User: What surface of the target does this antibody cover? The target is 1,4-dihydroxy-2-naphthoyl-CoA hydrolase from Prochlorococcus marinus subsp. pastoris, and the binder is an Fv.

Target sequence: MKPKNWLILKRKVRFGDCDSAGVIHFHNLLRWAHESWEESIDIYGIPHQDIFPDSNSHKNQIICPIVNCEANFLSPIKIGDLLSIKIFPKKINNHLFQVNTFFLKDEINVAEGKIIHCSLDVDSKLKVKLPDQLERWIEASNINTNLKEC

Starting design: VH: QVQLQQSGPRLVRPSQTLSLTCAISGDSLSSKLFDLSWIRQSPSRGLEWLGRTYTLLPGLDDYAVSVKSRITVNPDTSRNQFTLQLNSVTPEDTALYYCARTLDYDEDPGDSFFYWGQGTLVTVSS VL: QSALTQPASVSGSPGQSITISCTGTSSNIGSLDDVSWYQQHPDKAPKVLLYEVSKRASGVSSRFSGSKSGNTASLTISGLQAEDQADYHCSSWDTREGIVFGGGTKLTVL

Computed backbone of the complex, before any changes:
């Protein structure tokens, strides 16, 4: 099985992530879930501007808005924690994909996230095929299904 | 095993609403992501997909352009069912109506219908 | 009428191979790998044979295979048997119309 370094990310919990009791604000879990798959495609080799709009004004014809998200808090996450983040992207159909995210502290699952995206034409808002680069990233992430094999 | 059992009227008058129900056994609609669709069949038009709803993803329903203004597909996960409502029917809506479902999307992706109901022949006439 | 075009009928003898075509457009088959094939015997609901162009549904014989080129998908049945006599329907997602079906092909086994 080939290593898939774009599916494992790292994050250190900082003061700005936490409330006055030193525990993360709940919304950061979903922000980090989204940022983790952004980092994953960057590591995989997909230029950010090919998937996301940026301030340099080129306009993507296909956008992938979030249509559903979930988060589960299993154990407290506190200032200074070092998290290992494992993501599992999956195609649902030609215009929907999801990313499951598992947050680990010392190899213990402390939280989970799920984000589902829909692929739309930016002008017509009709559902369209996922960008080819995303489909390849999803396929490459599942060829030797490291989740099923683990 | 997963089974889809349909119920509803076999005769509907023009301008009324056609309502059909599809009950699913052998699987739960409340915990898994499925495409829940209605498809009809007539000699003049063959198989015609009418629309779908997803479990767990409200607001992403899709409807065929030909019926979009008249159709609603609704899940009822508490009863493990989903429904078709087709408003303002005409004799051209006479067809054999099927409910259908995909596999659990966690198992396989795609828009293919692995499970079908038994079919309900609906006649629209005065 | 149908968004996807299939021949109305095809025939073959037991043991032969036959191919059923399904032709669409760039808004469906031409741009998407979401073609399904259904078998329908008289008075029965359709049964999925293939999905995603070439993937066989569970329990479907390897005699059924699928492919596509350009705007045309193909179902090939090798080693025809009497039980293969049925109607065959293709389907695809269409970017404007949603899921669309072909008009159906009646396969006669001689």
């Amino acid at each position: 099985m080939k290593p898939k370094n774009w599916l494992i990310l790292k994050r250190k919990v900082r003061f700005g992530d936490c409330d006055s009791a030193g525990v993360i604000h709940f919304h950061n879990l979903l922000r980090w879930a989204h940022e983790s798959w952004e980092e994953s495609i960057d590591i995989y080799g997909i230029p950010h501007q090919d998937i996301f709009p940026d301030s340099n004004s080129h306009k993507n014809q296909i956008i992938c808005p979030i249509v559903n998200c979930e988060a589960n808090f299993l154990s407290p996450i506190k200032i200074g924690d070092l998290l290992s983040i494992k993501i599992f992207p999956k195609k649902i159909n030609n215009h929907l994909f999801q990313v499951n995210t598992f947050f680990l502290k010392d190899e213990i699952n402390v939280a989970e996230g799920k984000i589902i995206h829909c692929s739309l034409d930016v002008d017509s808002k009709l559902k369209v095929k996922l960008p080819d680069q995303l489909e390849r990233w999803i396929e490459a992430s599942n060829i030797n299904t490291n989740l099923k094999e683990c | 095993q997963v089974q889809l059992q349909q119920s509803g009227p076999r005769l509907v008058r023009p301008s009324q609403t056609l309502s059909l129900t599809c009950a699913i056994s052998g699987d739960s609609l409340s915990s898994k992501l499925f495409d829940l669709s209605w498809i009809r069949q007539s000699p003049s038009r063959g198989l015609e997909w009418l629309g779908r709803t997803y479990t767990l993803l409200p607001g992403l329903d899709d409807y065929a352009v030909s019926v979009k203004s008249r159709i609603t597909v609704n899940p009822d996960t508490s009863r493990n069912q989903f429904t078709l409502q087709l408003n303002s029917v005409t004799p051209e809506d006479t067809a054999l109506y099927y409910c259908a479902r995909t596999l659990d999307y966690d198992e396989d992706p795609g828009d293919s219908f692995f499970y079908w109901g038994q079919g309900t022949l609906v006649t629209v006439s005065s | 009428q149908s968004a996807l075009t299939q021949p109305a009928s095809v025939s073959g003898s037991p043991g032969q191979s036959i191919t059923i075509s399904c032709t669409g457009t760039s808004s469906n088959i031409g741009s998407l790998d979401d073609v399904s094939w259904y078998q329908q015997h008289p008075d029965k609901a359709p049964k999925v044979l293939l999905y995603e162009v070439s993937k066989r549904a569970s329990g479907v014989s390897s005699r059924f295979s699928g492919s596509k080129s350009g705007n045309t998908a193909s179902l090939t049945i090798s080693g025809l048997q009497a039980e293969d006599q049925a109607d065959y329907h293709c389907s695809s997602w269409d970017t404007r119309e949603g899921i669309v079906f072909g008009g159906g092909t009646k396969l006669t086994v001689l």

Model: It covers a patch of strands and adjoining loops, centred on the stretch from Lys90 to Leu96 and extending to Val67, Asn68, Ile116, Lys127 and Lys129. The patch mixes positive charges, polar groups and hydrophobic side chains. No binder here has been made or tested; all structures and binding effects are predictions.

H: and L: mark the binder's heavy and light chains, and residues without a prefix are the target's. Numbering runs sequentially along each chain.

User: Is the interaction likely to be reinforced by H:Asp111 to Ser with L:Trp93 to Gln?

Model: No, it is predicted to be undermined, so the starting design stays. There, H:Asp111 hydrogen-bonds to Asn93 and L:Trp93 rests against His95. The variant cannot be placed reliably on the target. Losing either the carboxylate or the broad aromatic ring could be responsible.

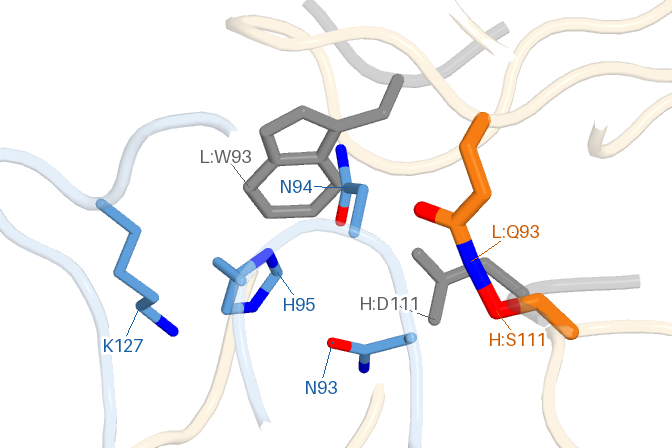
L:Trp93 to Gln and H:Asp111 to Ser, with old side chains gray, new ones orange, and target residues Asn93, Asn94, His95 and Lys127 blue. The close-ups each come from a single predicted structure, whose polar contacts are dashed; the text counts only contacts that most of the models share.

User: How does H:Leu56 to Phe with H:Tyr105 to Ser look for binding?

Model: Poor; predicted binding deteriorates, and neither mutation is kept. H:Leu56 only grazes Asn68, while H:Tyr105 lies against Ile92 and makes a backbone hydrogen bond to Lys90. No dependable binding arrangement emerges for the variant. Serine may leave Ile92 uncovered, or phenylalanine may crowd its loop.

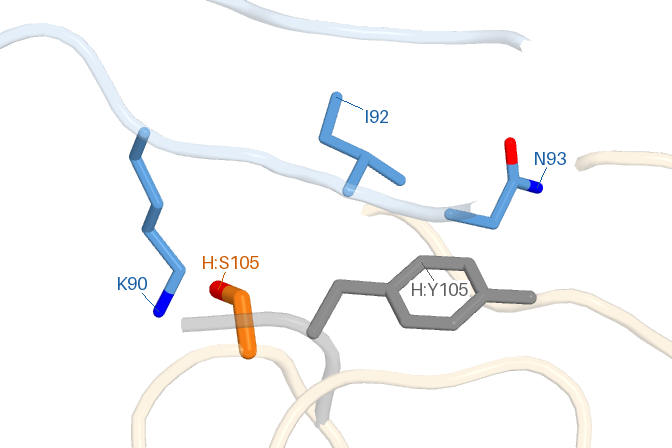
H:Tyr105 to Ser, overlaid on the earlier design's pose, with Lys90, Ile92 and Asn93.

User: If we introduce L:Leu32 to Ser and L:Thr95 to Asp, should we expect the binder to improve?

Model: Yes, improvement is expected, and this becomes the best design so far. L:Leu32 leans on Asn94 and Lys129. Serine keeps the Lys129 contact and hydrogen-bonds to Asn94, although L:Asp34 loses its own bond and packing there. L:Thr95 skims Leu126 and Lys127, whereas aspartate skims Lys127 and Lys129. A hydroxyl beside an amide and an acid near lysines both make chemical sense, but their effects cannot be separated here.

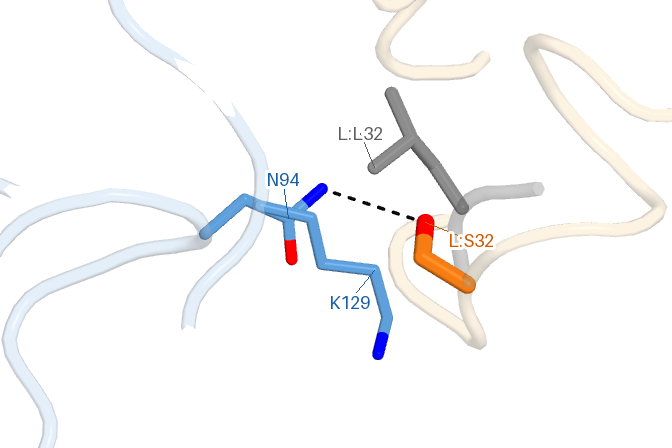
L:Leu32 to Ser, with Asn94 and Lys129.

User: Is L:Asp95 to Tyr likely to reinforce the interaction?

Model: No, it is predicted to leave it much as it is, so aspartate stays. Tyrosine trades glancing contact with Lys127 and Lys129 for glancing contact with Leu126 and Lys127. Elsewhere, L:Asp34 regains its hydrogen bond to Asn94, and L:Trp93 reaches Lys127 and Val128. Either the charge matters little or these gains offset its loss.

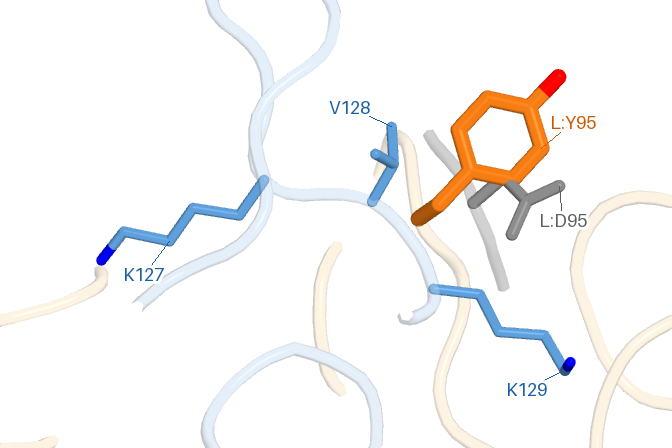
L:Asp95 to Tyr, with Lys127, Val128 and Lys129.

User: How does H:Leu60 to Tyr with H:Gly110 to Tyr look?

Model: Very poor; predicted binding deteriorates sharply, and both are dropped. In the best design so far, H:Leu60 sits against Val67 and makes a backbone hydrogen bond to Lys127, while H:Gly110 bonds backbone to backbone with Ile92. The variant's placement is uncertain. A bulky ring might obstruct either close approach.

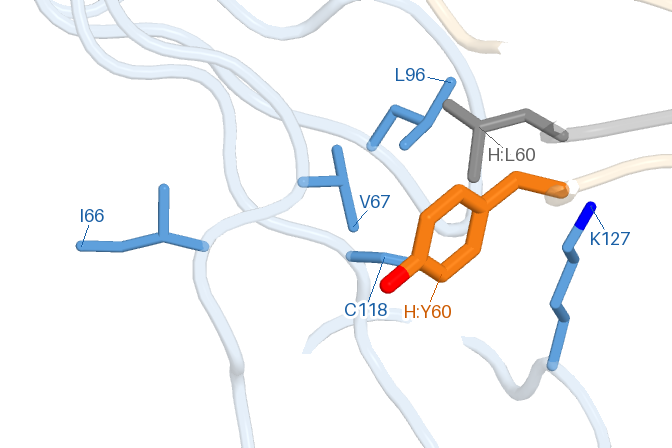
H:Leu60 to Tyr, with Ile66, Val67, Leu96, Cys118 and Lys127.

User: Should we expect an improvement from L:Ser31 to Thr?

Model: No, expect no meaningful change, so serine stays. Both residues just brush Lys129, which suggests that an extra methyl group at this edge has little to gain or disturb.

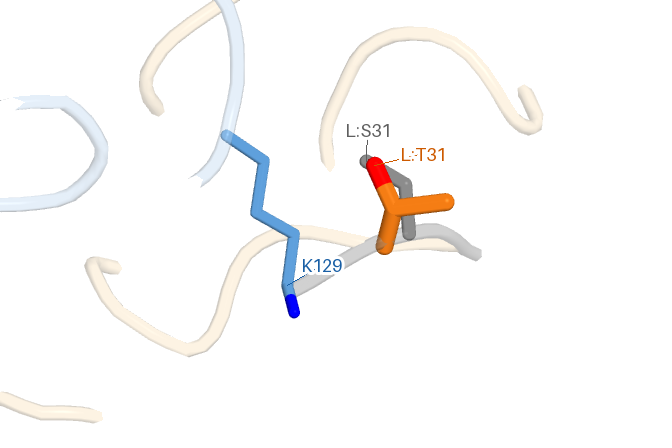
L:Ser31 to Thr, with Lys129.

User: Is the interaction likely to be reinforced by H:Asp106 to Tyr?

Model: No, it is predicted to be undermined, and aspartate is retained. H:Asp106 forms a salt bridge with Lys90. Tyrosine instead makes a backbone hydrogen bond to Lys90 and both lies against and hydrogen-bonds to Gln98, while L:Arg96 gains contact with Leu126. The charge pair appears to be worth more than these new contacts.

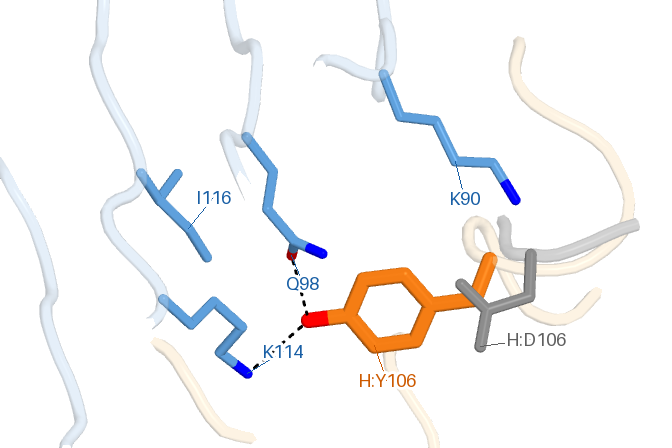
H:Asp106 to Tyr, with Lys90, Gln98, Lys114 and Ile116.

User: How does H:Gly110 to Leu look on its own?

Model: Very poor; computed binding falls steeply, so glycine stays. Its backbone bonds to that of Ile92, and with leucine there is no trustworthy model of the complex. Having no side chain probably lets glycine approach closely or adopt a bend that larger residues resist. That could also explain the earlier design carrying tyrosine here, leaving the effect of H:Leu60 to Tyr unresolved.

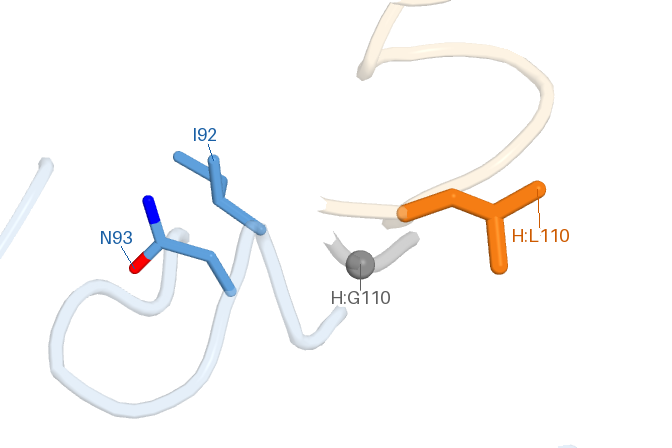
H:Gly110 to Leu, with Ile92 and Asn93.

User: If we introduce H:Arg52 to Asn and L:Asp34 to Tyr, should the binder improve?

Model: No, expect a large decline; neither is carried forward. H:Arg52 hydrogen-bonds to His95, and L:Asp34 lightly contacts Asn94. The variant has no well-defined position on the target. Asparagine may be too short to reach His95, or tyrosine too large to fit beside Asn94.

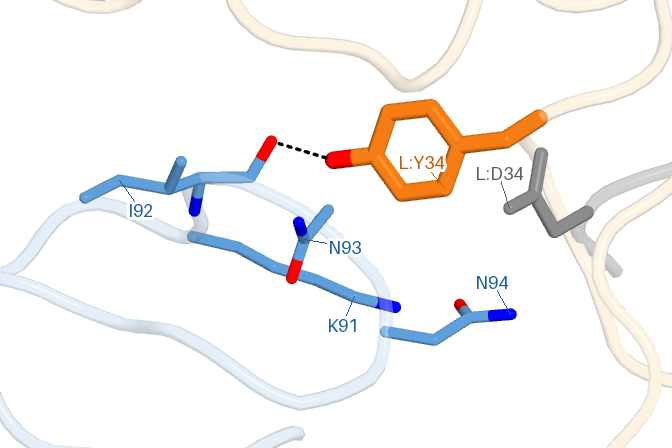
L:Asp34 to Tyr, with Lys91, Ile92, Asn93 and Asn94.

User: Is H:Asp108 to Ile likely to reinforce the interaction?

Model: Yes, it is predicted to be reinforced, making this the best design so far. Neither residue has a lasting contact with the target, but H:Tyr54 gains a hydrogen bond to His95. The effect seems indirect, perhaps through the shape of the acid-rich CDR-H3 loop, though the contacts do not show how.

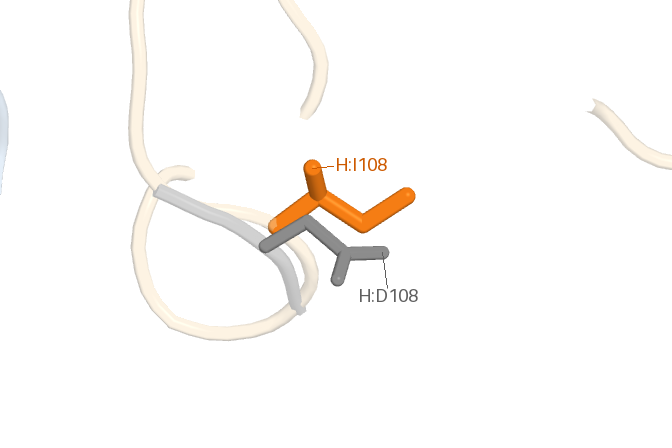
H:Asp108 to Ile, with no target residue close enough to draw.

User: How does H:Asp106 to Leu with H:Asp111 to Tyr look for binding?

Model: Very poor; modelled binding deteriorates greatly, so both aspartates stay. H:Asp106 holds Lys90 through a salt bridge and a backbone hydrogen bond, while H:Asp111 now only grazes Asn93. The new contacts cannot be predicted reliably. Leucine cannot pair with lysine's charge, and tyrosine may crowd the loop next to H:Gly110, so either or both could contribute.

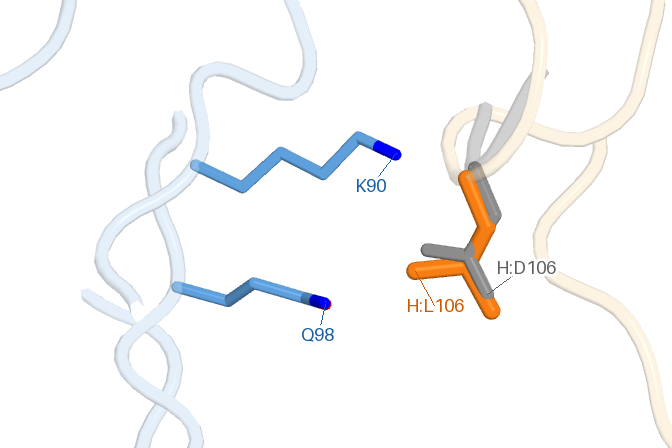
H:Asp106 to Leu, overlaid on the earlier design's pose, with Lys90 and Gln98.

User: Should we expect H:Tyr105 to Trp to improve the binder?

Model: No, expect a decline, so tyrosine remains. It rests on Ile92, whereas tryptophan spreads across Lys90, Ile92 and Gln98. Meanwhile, H:Tyr54 loses its hydrogen bond to His95. The larger ring may gain local contact at the expense of the fit elsewhere.

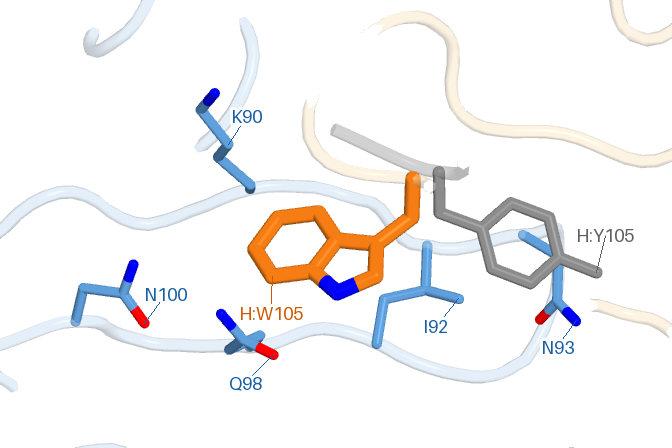
H:Tyr105 to Trp, with Lys90, Ile92, Asn93, Gln98 and Asn100.

User: Is the interaction likely to be reinforced by L:Asn28 to Asp with L:Asp94 to Glu?

Model: Yes, reinforcement is predicted, and both join the best design so far. Neither position contacts the target consistently, before or after. Elsewhere, H:Asp111 gains a hydrogen bond to Asn94, L:Asp34 settles against Asn94, and L:Asp95 meets Val128. The backbone hydrogen bonds from H:Leu60 to Lys127 and from H:Asp106 to Lys90 disappear, as does the contact of H:Pro109 with Ile92. The loops may be settling differently, but this mixed exchange does not clearly explain the gain.

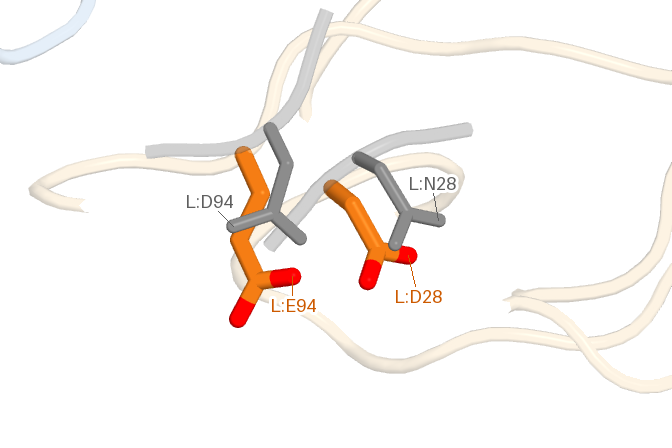
L:Asn28 to Asp and L:Asp94 to Glu, with no target residue near enough to show.

User: How does H:Tyr54 to Met look?

Model: Poor; predicted binding deteriorates, and tyrosine is kept. It both lies against Leu96 and hydrogen-bonds to Asn93. Methionine preserves only the Leu96 contact. Although H:Leu60 now reaches Leu96 and H:Pro109 returns to Ile92, this spot seems to prefer a side chain offering a polar tip as well as a hydrophobic face.

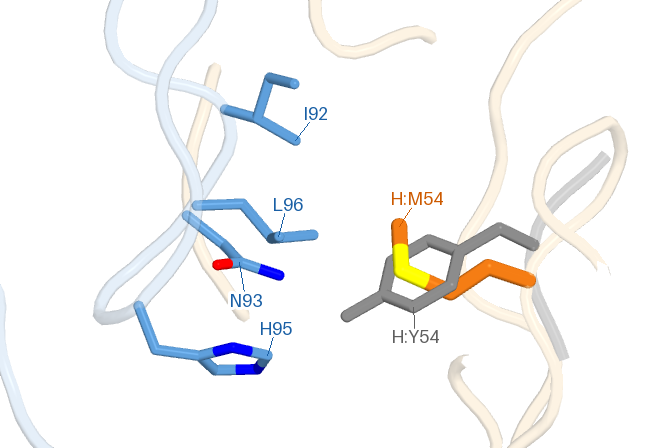
H:Tyr54 to Met, with Ile92, Asn93, His95 and Leu96.

User: If we introduce H:Ser112 to Ala and L:Asp28 to Asn, should we expect improvement?

Model: No, expect no meaningful change; the best design so far stands. Neither position engages the target steadily in either form. Since this restores L:Asn28, it hints that L:Glu94 matters more in the earlier pair, although the accompanying alanine could mask a loss.

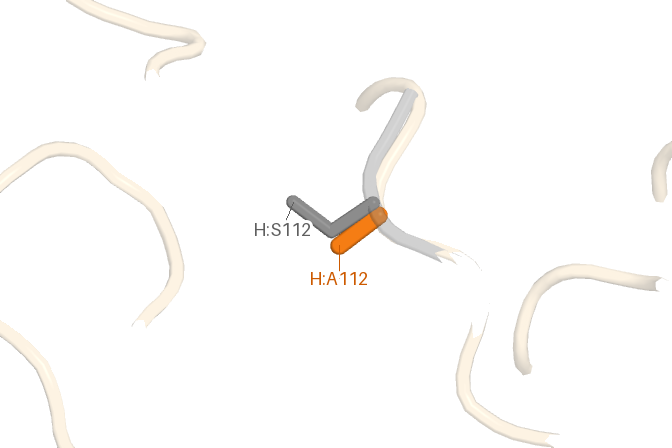
H:Ser112 to Ala, with no target residue close enough to draw.

User: Is H:Asp61 to Tyr likely to reinforce the interaction?

Model: Yes, it is predicted to be reinforced, and the mutation is kept. Both residues make a backbone hydrogen bond to Lys127. The gains lie elsewhere, with H:Leu60 meeting Leu96 and H:Tyr105 meeting Asn93. Tyrosine may help seat the CDR-H2 loop, since it adds no target contact of its own.

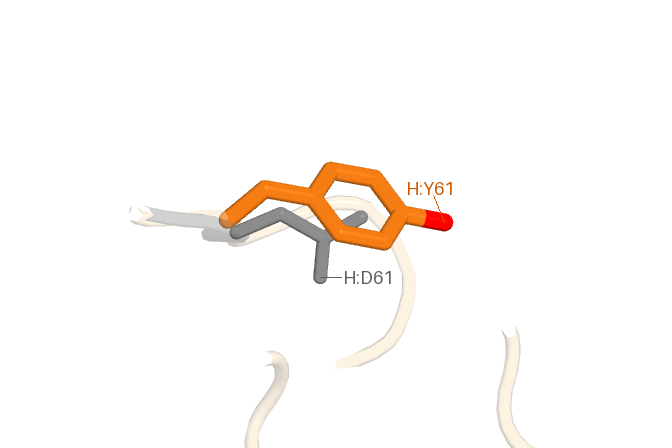
H:Asp61 to Tyr, with no target residue drawn.

User: Which design is best overall?

Model: The one combining H:Asp61 to Tyr, H:Asp108 to Ile, L:Asn28 to Asp, L:Leu32 to Ser, L:Asp94 to Glu and L:Thr95 to Asp. It is predicted to bind far better than the starting design, and its interface is modelled with confidence.

Its sequence: VH: QVQLQQSGPRLVRPSQTLSLTCAISGDSLSSKLFDLSWIRQSPSRGLEWLGRTYTLLPGLYDYAVSVKSRITVNPDTSRNQFTLQLNSVTPEDTALYYCARTLDYDEIPGDSFFYWGQGTLVTVSS VL: QSALTQPASVSGSPGQSITISCTGTSSDIGSSDDVSWYQQHPDKAPKVLLYEVSKRASGVSSRFSGSKSGNTASLTISGLQAEDQADYHCSSWEDREGIVFGGGTKLTVL

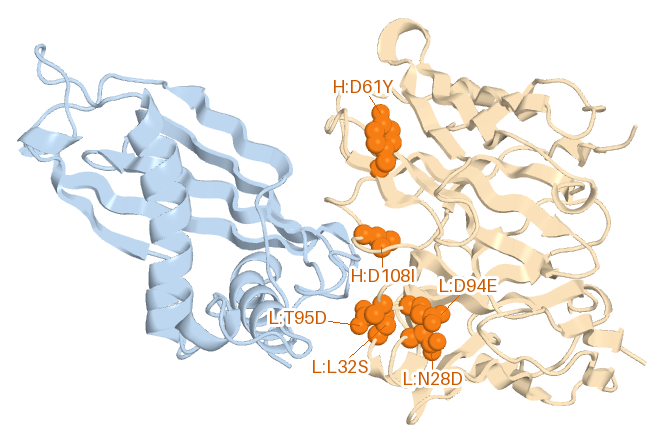
The whole final complex, with the target pale blue, the binder pale orange and side chains that differ from the start as orange spheres.

User: What does this target want from a binder?

Model: The predictions favor a close fit along Lys90 to Leu96. That means glycine at H:110 against the Ile92 backbone, an acid at H:106 for Lys90, and tyrosine at H:105 over Ile92. Tyrosine at H:54 covers Leu96 while hydrogen-bonding to Asn93 and His95. In the best model, the small polar side chains of L:Ser32, L:Asp34 and H:Asp111 surround Asn94.

Around that core, H:Leu57 and H:Leu60 cover hydrophobic Ile116, Val67 and Leu96. H:Asp62 pairs with Lys127, L:Arg96 pairs with Asp121, and L:Trp93 spans His95 and the Lys127 loop, though no design isolates these side chains' contributions. The predictions also favor H:Ile108 and H:Tyr61, apparently as indirect support.

They disfavor bulk at H:110, trading away the charge at H:106, removing the hydrogen-bonding ring at H:54 and enlarging the ring at H:105, even when a replacement touches more of the target.